The target was the ribonuclease VapC.

Target sequence: MTRSPAVPGGTLVLDSEGLAKAVLRDRTVTGWLALARADDLRVITSAATLVEVVHPRINRPALEWTLSRLVVEPVTEPIARHAAALLADAGLHGHKNAIDAMLGATALAAHGPVTVLTSDPDDLTALCGGRVTVIKV

Starting nanobody, numbered sequentially along the chain: QLQLVESGGGLVQAGGSLRLSCTASGRTDIMGWFRQGPGKEREFVALIFVESGSTYYADSVKGRFTISRDNAKNTLYLQMNSLKSEDTAVYYCAAIPDFEPGEPTPLYWGKGTRVTVSS

All structures and binding effects described here were computed rather than measured.

The first mutant carried D29Y, in the nanobody's CDR1 loop, and its predicted affinity turned out far lower than that of the starting design. D29 had formed a salt bridge with R27, on a target helix. Tyrosine is bulky and uncharged, so the lost charge pairing, crowding or both may have been responsible; the mutant could not be placed reliably enough to tell. The starting design remained the reference, the best design so far.

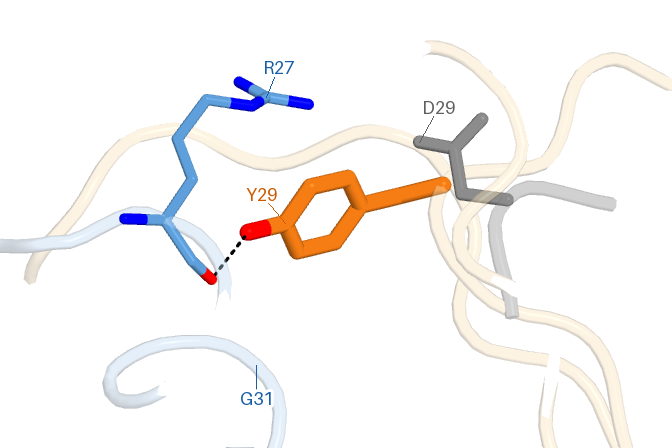
D29Y is shown near target R27 and G31, with the old side chain in gray, the new one in orange and the target's residues in blue. Here and below, any dashes link polar atoms that lie close in one sampled model; only those that persist from model to model count as bonds in the text.

Y56V, just after CDR2, was predicted to make the nanobody a much looser binder than the reference. The tyrosine ring had rested against target W32 and I135, linking a helix to a strand. Valine is also hydrophobic, but it was probably too short to span these residues. No dependable model of the complex emerged, and the change was dropped.

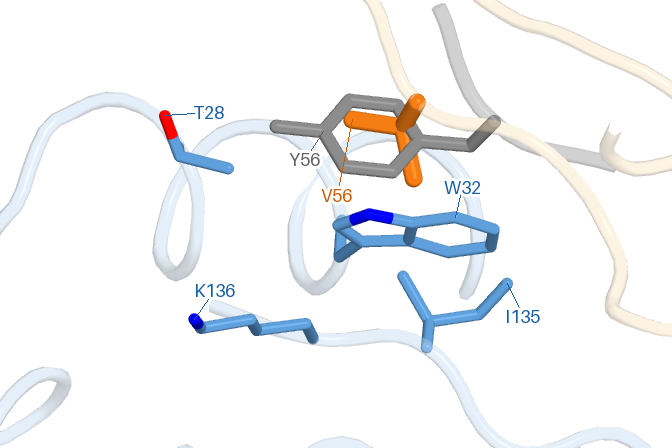
Y56V is shown with target T28, W32, I135 and K136.

The L47M mutant, altered just before CDR2, showed far poorer predicted binding. L47 had nestled against target W32 and L35, whereas methionine left the binding arrangement uncertain. This exchange is often considered conservative, but it replaces a compact, branched side chain with a longer, flexible one. The result suggested that shape mattered here as well as hydrophobicity, and leucine stayed.

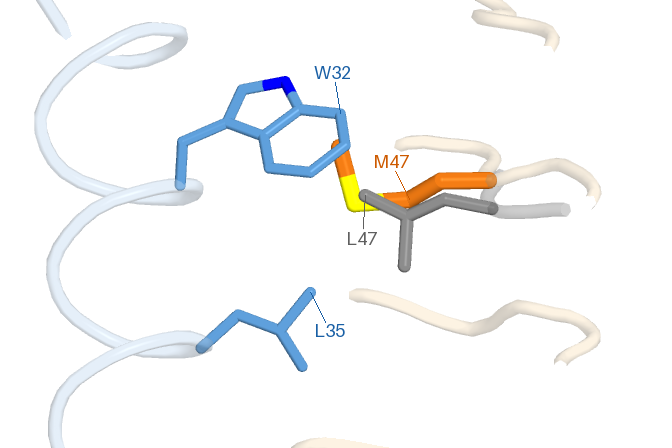
L47M appears beside target W32 and L35.

Following F99W, in CDR3, computed affinity turned out higher. Phenylalanine had lain along the target helix over R27, T30 and G31, and tryptophan kept those contacts while extending to A34. Glycine and alanine leave a shallow surface on a helix, which the broader indole ring plausibly covered more fully. This mutant became the reference.

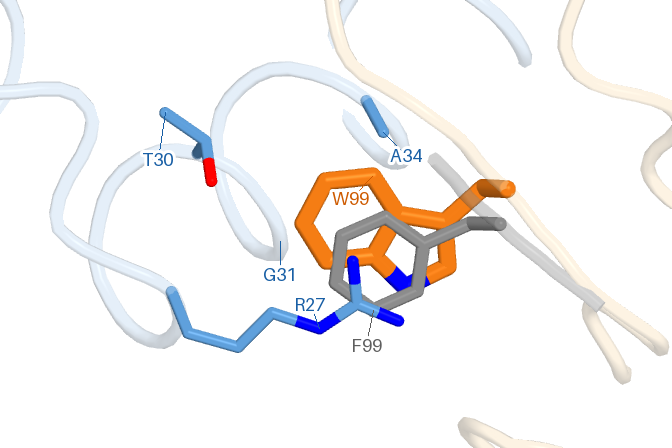
F99W is drawn with target R27, T30, G31 and A34.

I30L, in CDR1, was predicted to make the nanobody a tighter binder still. Isoleucine had sat against target G31, while leucine only grazed G31 and L35, so direct contact did not explain the gain. Elsewhere, binder D98 acquired a salt bridge with target R27, and binder Y56 and I96 reached target T28 and A34, respectively, although binder P101 lost touch with target T30. The different branching of leucine may have let the surrounding loops settle more favorably. I30L joined F99W in the reference.

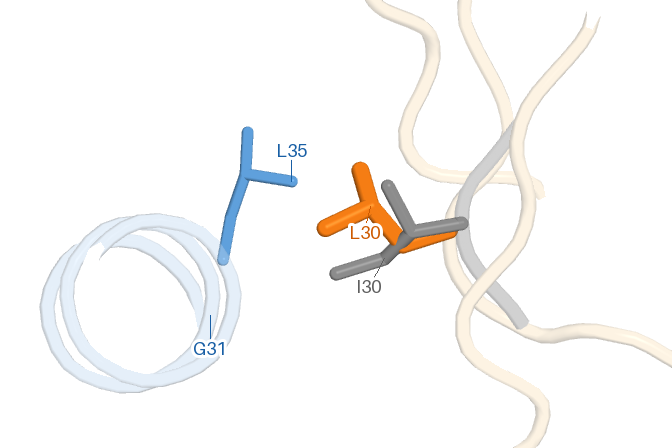
I30L is shown near target G31 and L35.

The S54D/Y56F/P97V/P101L mutant showed better predicted binding. In CDR2, D54 brushed target T28, where serine had made no lasting contact. F56 met target T28, W32 and I135 just as tyrosine had, suggesting that these contacts needed no hydroxyl group. In CDR3, neither proline nor valine at position 97 engaged the target steadily, and L101 lay against target R25 and W65, as P101 had in the reference. Replacing the prolines may have relaxed the loop, but the contacts offered no clear explanation and no single change could be credited. All four were carried forward.

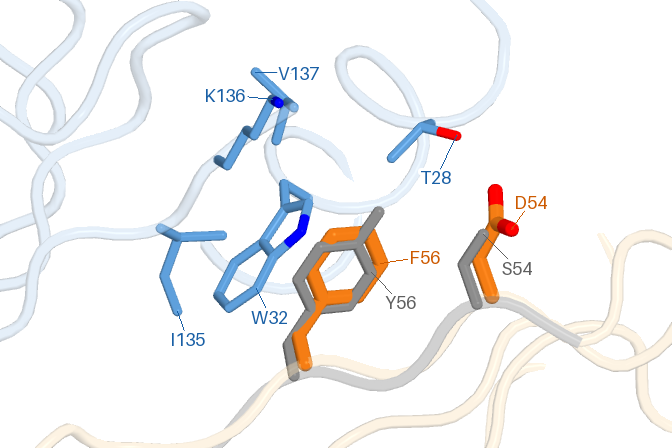
Y56F and S54D appear with target T28, W32, I135, K136 and V137.

Predicted affinity following the reversion W99F turned out lower. In the current reference, W99 covered target R27, T30, G31 and A34, and also made a backbone hydrogen bond with R27 and a hydrogen bond with T30. Phenylalanine touched the same residues but lost the hydrogen bonds, and binder T105 parted from target A34. The advantage of tryptophan therefore seemed to go beyond coverage: its ring NH can donate a hydrogen bond, and its bulk may have helped position the loop. W99 was retained.

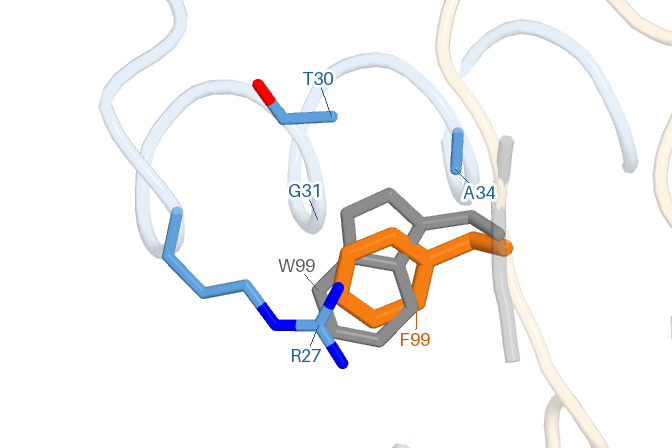
W99F is drawn with target R27, T30, G31 and A34.

M31E, at the end of CDR1, was predicted to leave the nanobody neither a tighter nor a looser binder. Neither side chain made sustained contact with the target, consistent with the neutral result. This position usually points into the core of an antibody domain, however, so the result gave no assurance that folding would tolerate a charge there. The reference kept methionine.

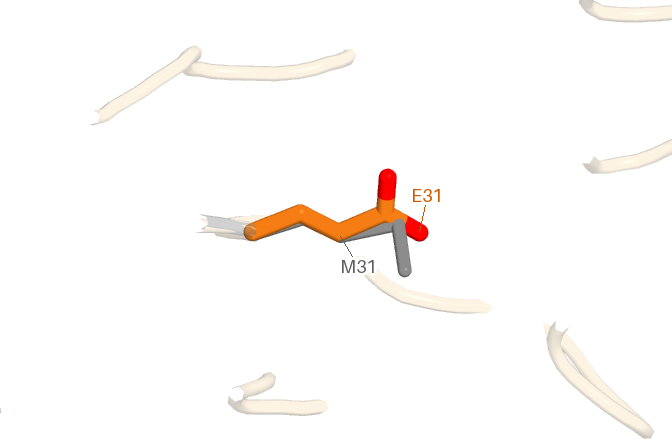
M31E is shown in close-up, with no target residue near enough to be drawn.

The E100D mutant showed essentially unchanged binding in the predictions. Although position 100 lay between the contacting CDR3 residues W99 and L101, neither glutamate nor aspartate had a regular partner on the target. The contact between binder T105 and target A34 disappeared without evident cost, which suggested that it contributed little. The change was not adopted.

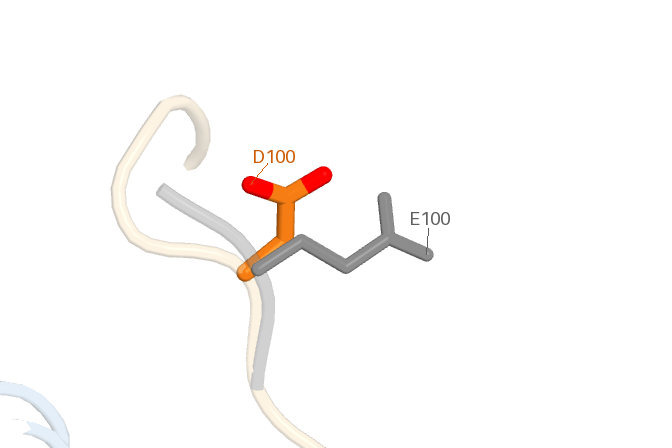
E100D appears without target residues, none being close enough to draw.

Following F56Y/W99F/L101P/L107V, computed affinity turned out far lower. Y56 preserved the contacts with target T28, W32 and I135, but CDR3 fared differently. F99 lost the hydrogen bonds to target R27 and T30 along with the contact to A34, and P101 kept target R25 but exchanged W65 for T30. V107 still met target L35 and A38, yet no longer reached D39 as leucine had. A new contact between binder L30 and target G31 evidently did not compensate. W99F alone had been less damaging, so the other changes probably added to the loss, though their shares could not be separated. None was kept.

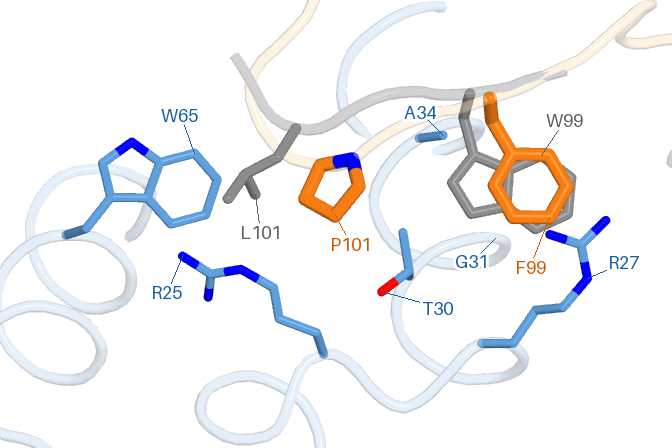
W99F and L101P are shown with target R25, R27, T30, G31, A34 and W65.

F49W/E103D/L107Y/Y108E was predicted to make the nanobody a far looser binder. In the reference, F49 of CDR2 fitted against target T28, G31 and W32. In CDR3, E103 made a backbone hydrogen bond with target R37, L107 lay against target L35, A38 and D39, and Y108 had no consistent partner. The mutant had no trustworthy placement from which to read new contacts. Larger rings at positions 49 and 107 might have crowded the target helix, but any of the four changes could have contributed. The reference stood.

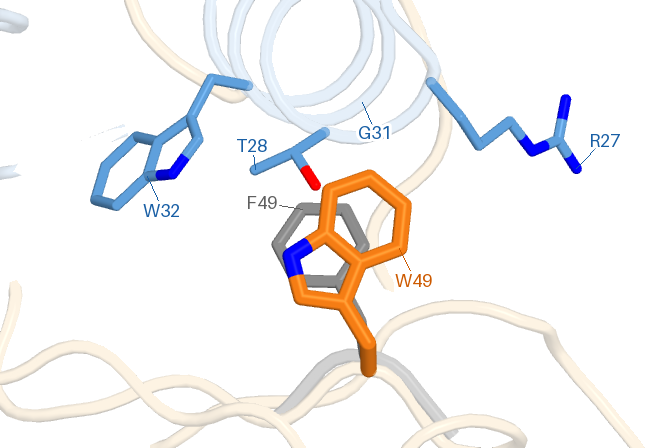
F49W is drawn near target R27, T28, G31 and W32, with the mutant superimposed on the pose of the reference.

The E51D mutant, altered in CDR2, showed about the same predicted binding as the reference. The change shortened the side chain and preserved its negative charge. With neither residue in steady contact with the target, there was apparently little to gain or lose, and E51 remained.

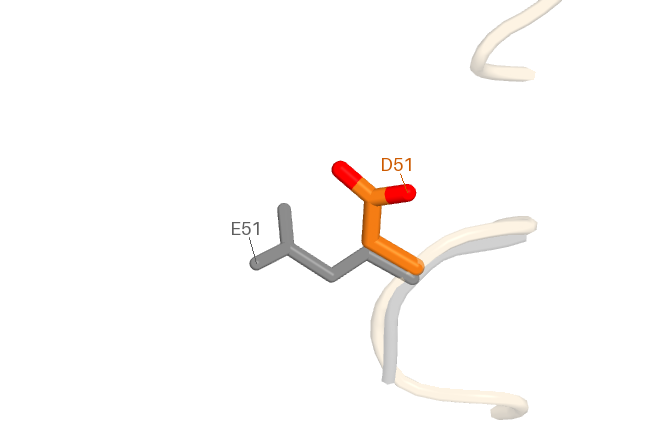
E51D is shown with no target residue close enough to be included.

Predicted affinity following L47Y turned out much lower. Leucine had fitted against target W32 and L35, but with tyrosine the nanobody could not be positioned with confidence. A rigid ring with a polar tip may have been too large for that space. Together with the earlier methionine mutant, this pointed to a preference for the particular size and branching of leucine, which was again retained.

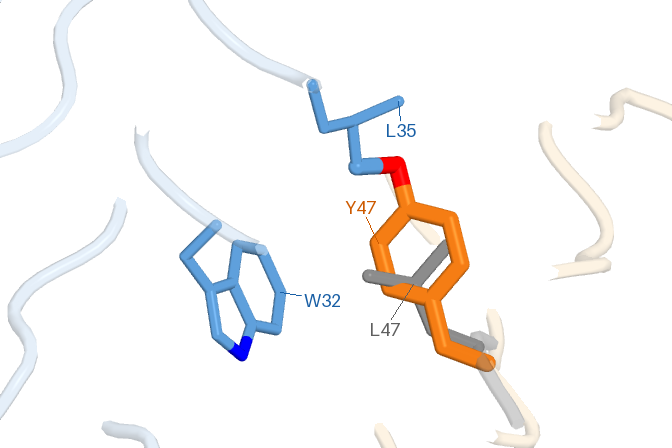
L47Y appears beside target W32 and L35.

G102Y, in CDR3, was predicted to make binding neither tighter nor looser. Glycine had only skimmed target W65, whereas tyrosine pressed against it. The added contact might have been offset by the loss of glycine's backbone freedom, but the contacts alone did not show why it brought no benefit. The reference kept G102.

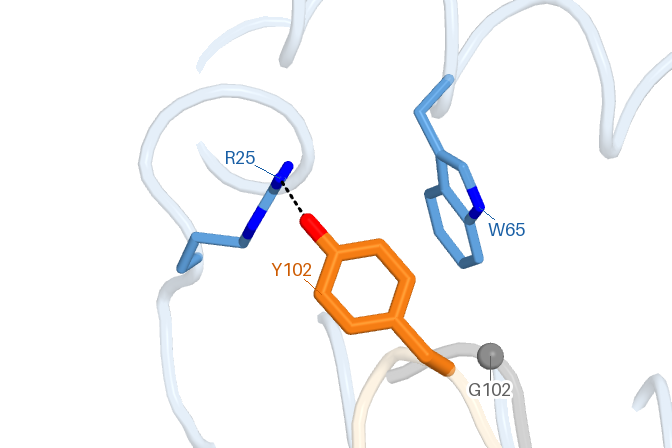
G102Y is drawn with target R25 and W65.

The I96A mutant, altered near the start of CDR3, showed far poorer predicted binding. Isoleucine had reached target A34 and L35, while alanine made no persistent contact. The salt bridge from binder D29 to target R27 also disappeared, as did the backbone hydrogen bond between binder W99 and that arginine. I96 thus appeared both to cover a hydrophobic patch and to help hold the neighboring loops in place. The change was discarded.

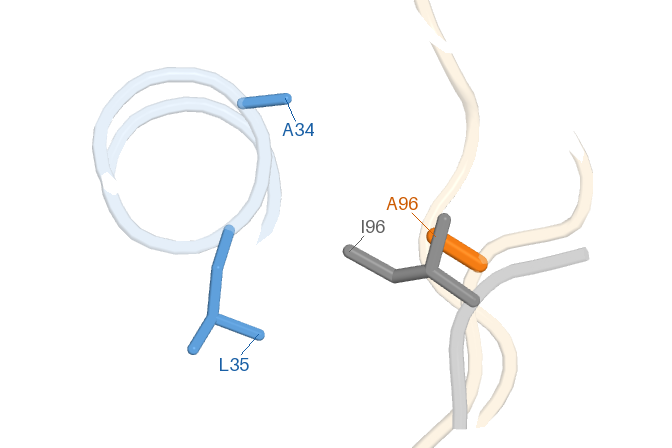
I96A is shown near target A34 and L35.

The best design overall carried I30L/S54D/Y56F/P97V/F99W/P101L. Its interface was modelled with confidence, and it was predicted to bind far better than the starting nanobody.

Final sequence: QLQLVESGGGLVQAGGSLRLSCTASGRTDLMGWFRQGPGKEREFVALIFVESGDTFYADSVKGRFTISRDNAKNTLYLQMNSLKSEDTAVYYCAAIVDWELGEPTPLYWGKGTRVTVSS

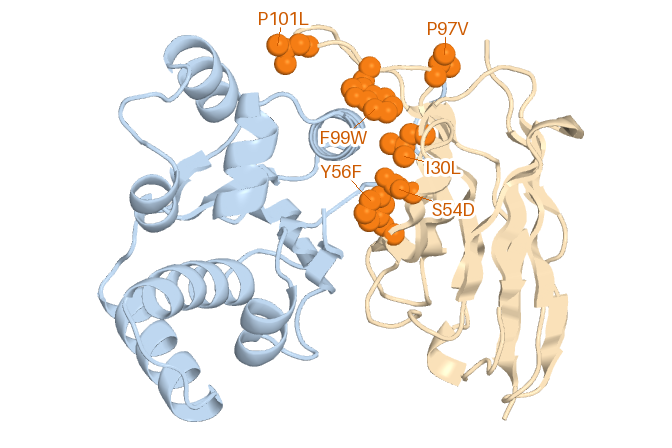
The whole final complex is shown with the target in pale blue, the binder in pale orange and the side chains that differ from the start as orange spheres.

Taken together, the predictions favored a binder that laid closely fitting hydrophobic side chains along the target's helical surface from R27 to D39. Around target W32, L35 and I135, this meant leucine at binder position 47 and an aromatic ring at 56, accompanied by the phenylalanines at 34, 44 and 49. In CDR3 it meant a substantial aliphatic side chain at 96 and a tryptophan at 99, able both to cover the helix and to hydrogen-bond to it, with L101 and L107 extending the contact surface. Leucine was preferred to isoleucine at binder position 30 despite touching little. Complementary charges bordered this core, with binder D29 and D98 paired to target R27 and binder R42 to target D39.

The predictions disfavored trading the acid at binder position 29 for tyrosine, trimming 56 to valine or 96 to alanine, replacing L47 with methionine or tyrosine, and returning 99 to phenylalanine. Enlarging 49 and resizing 107 were suspect, although they were tested only alongside other changes. The changes tried at 31, 51, 100 and 102, away from the interface or at its edge, offered no expected gain.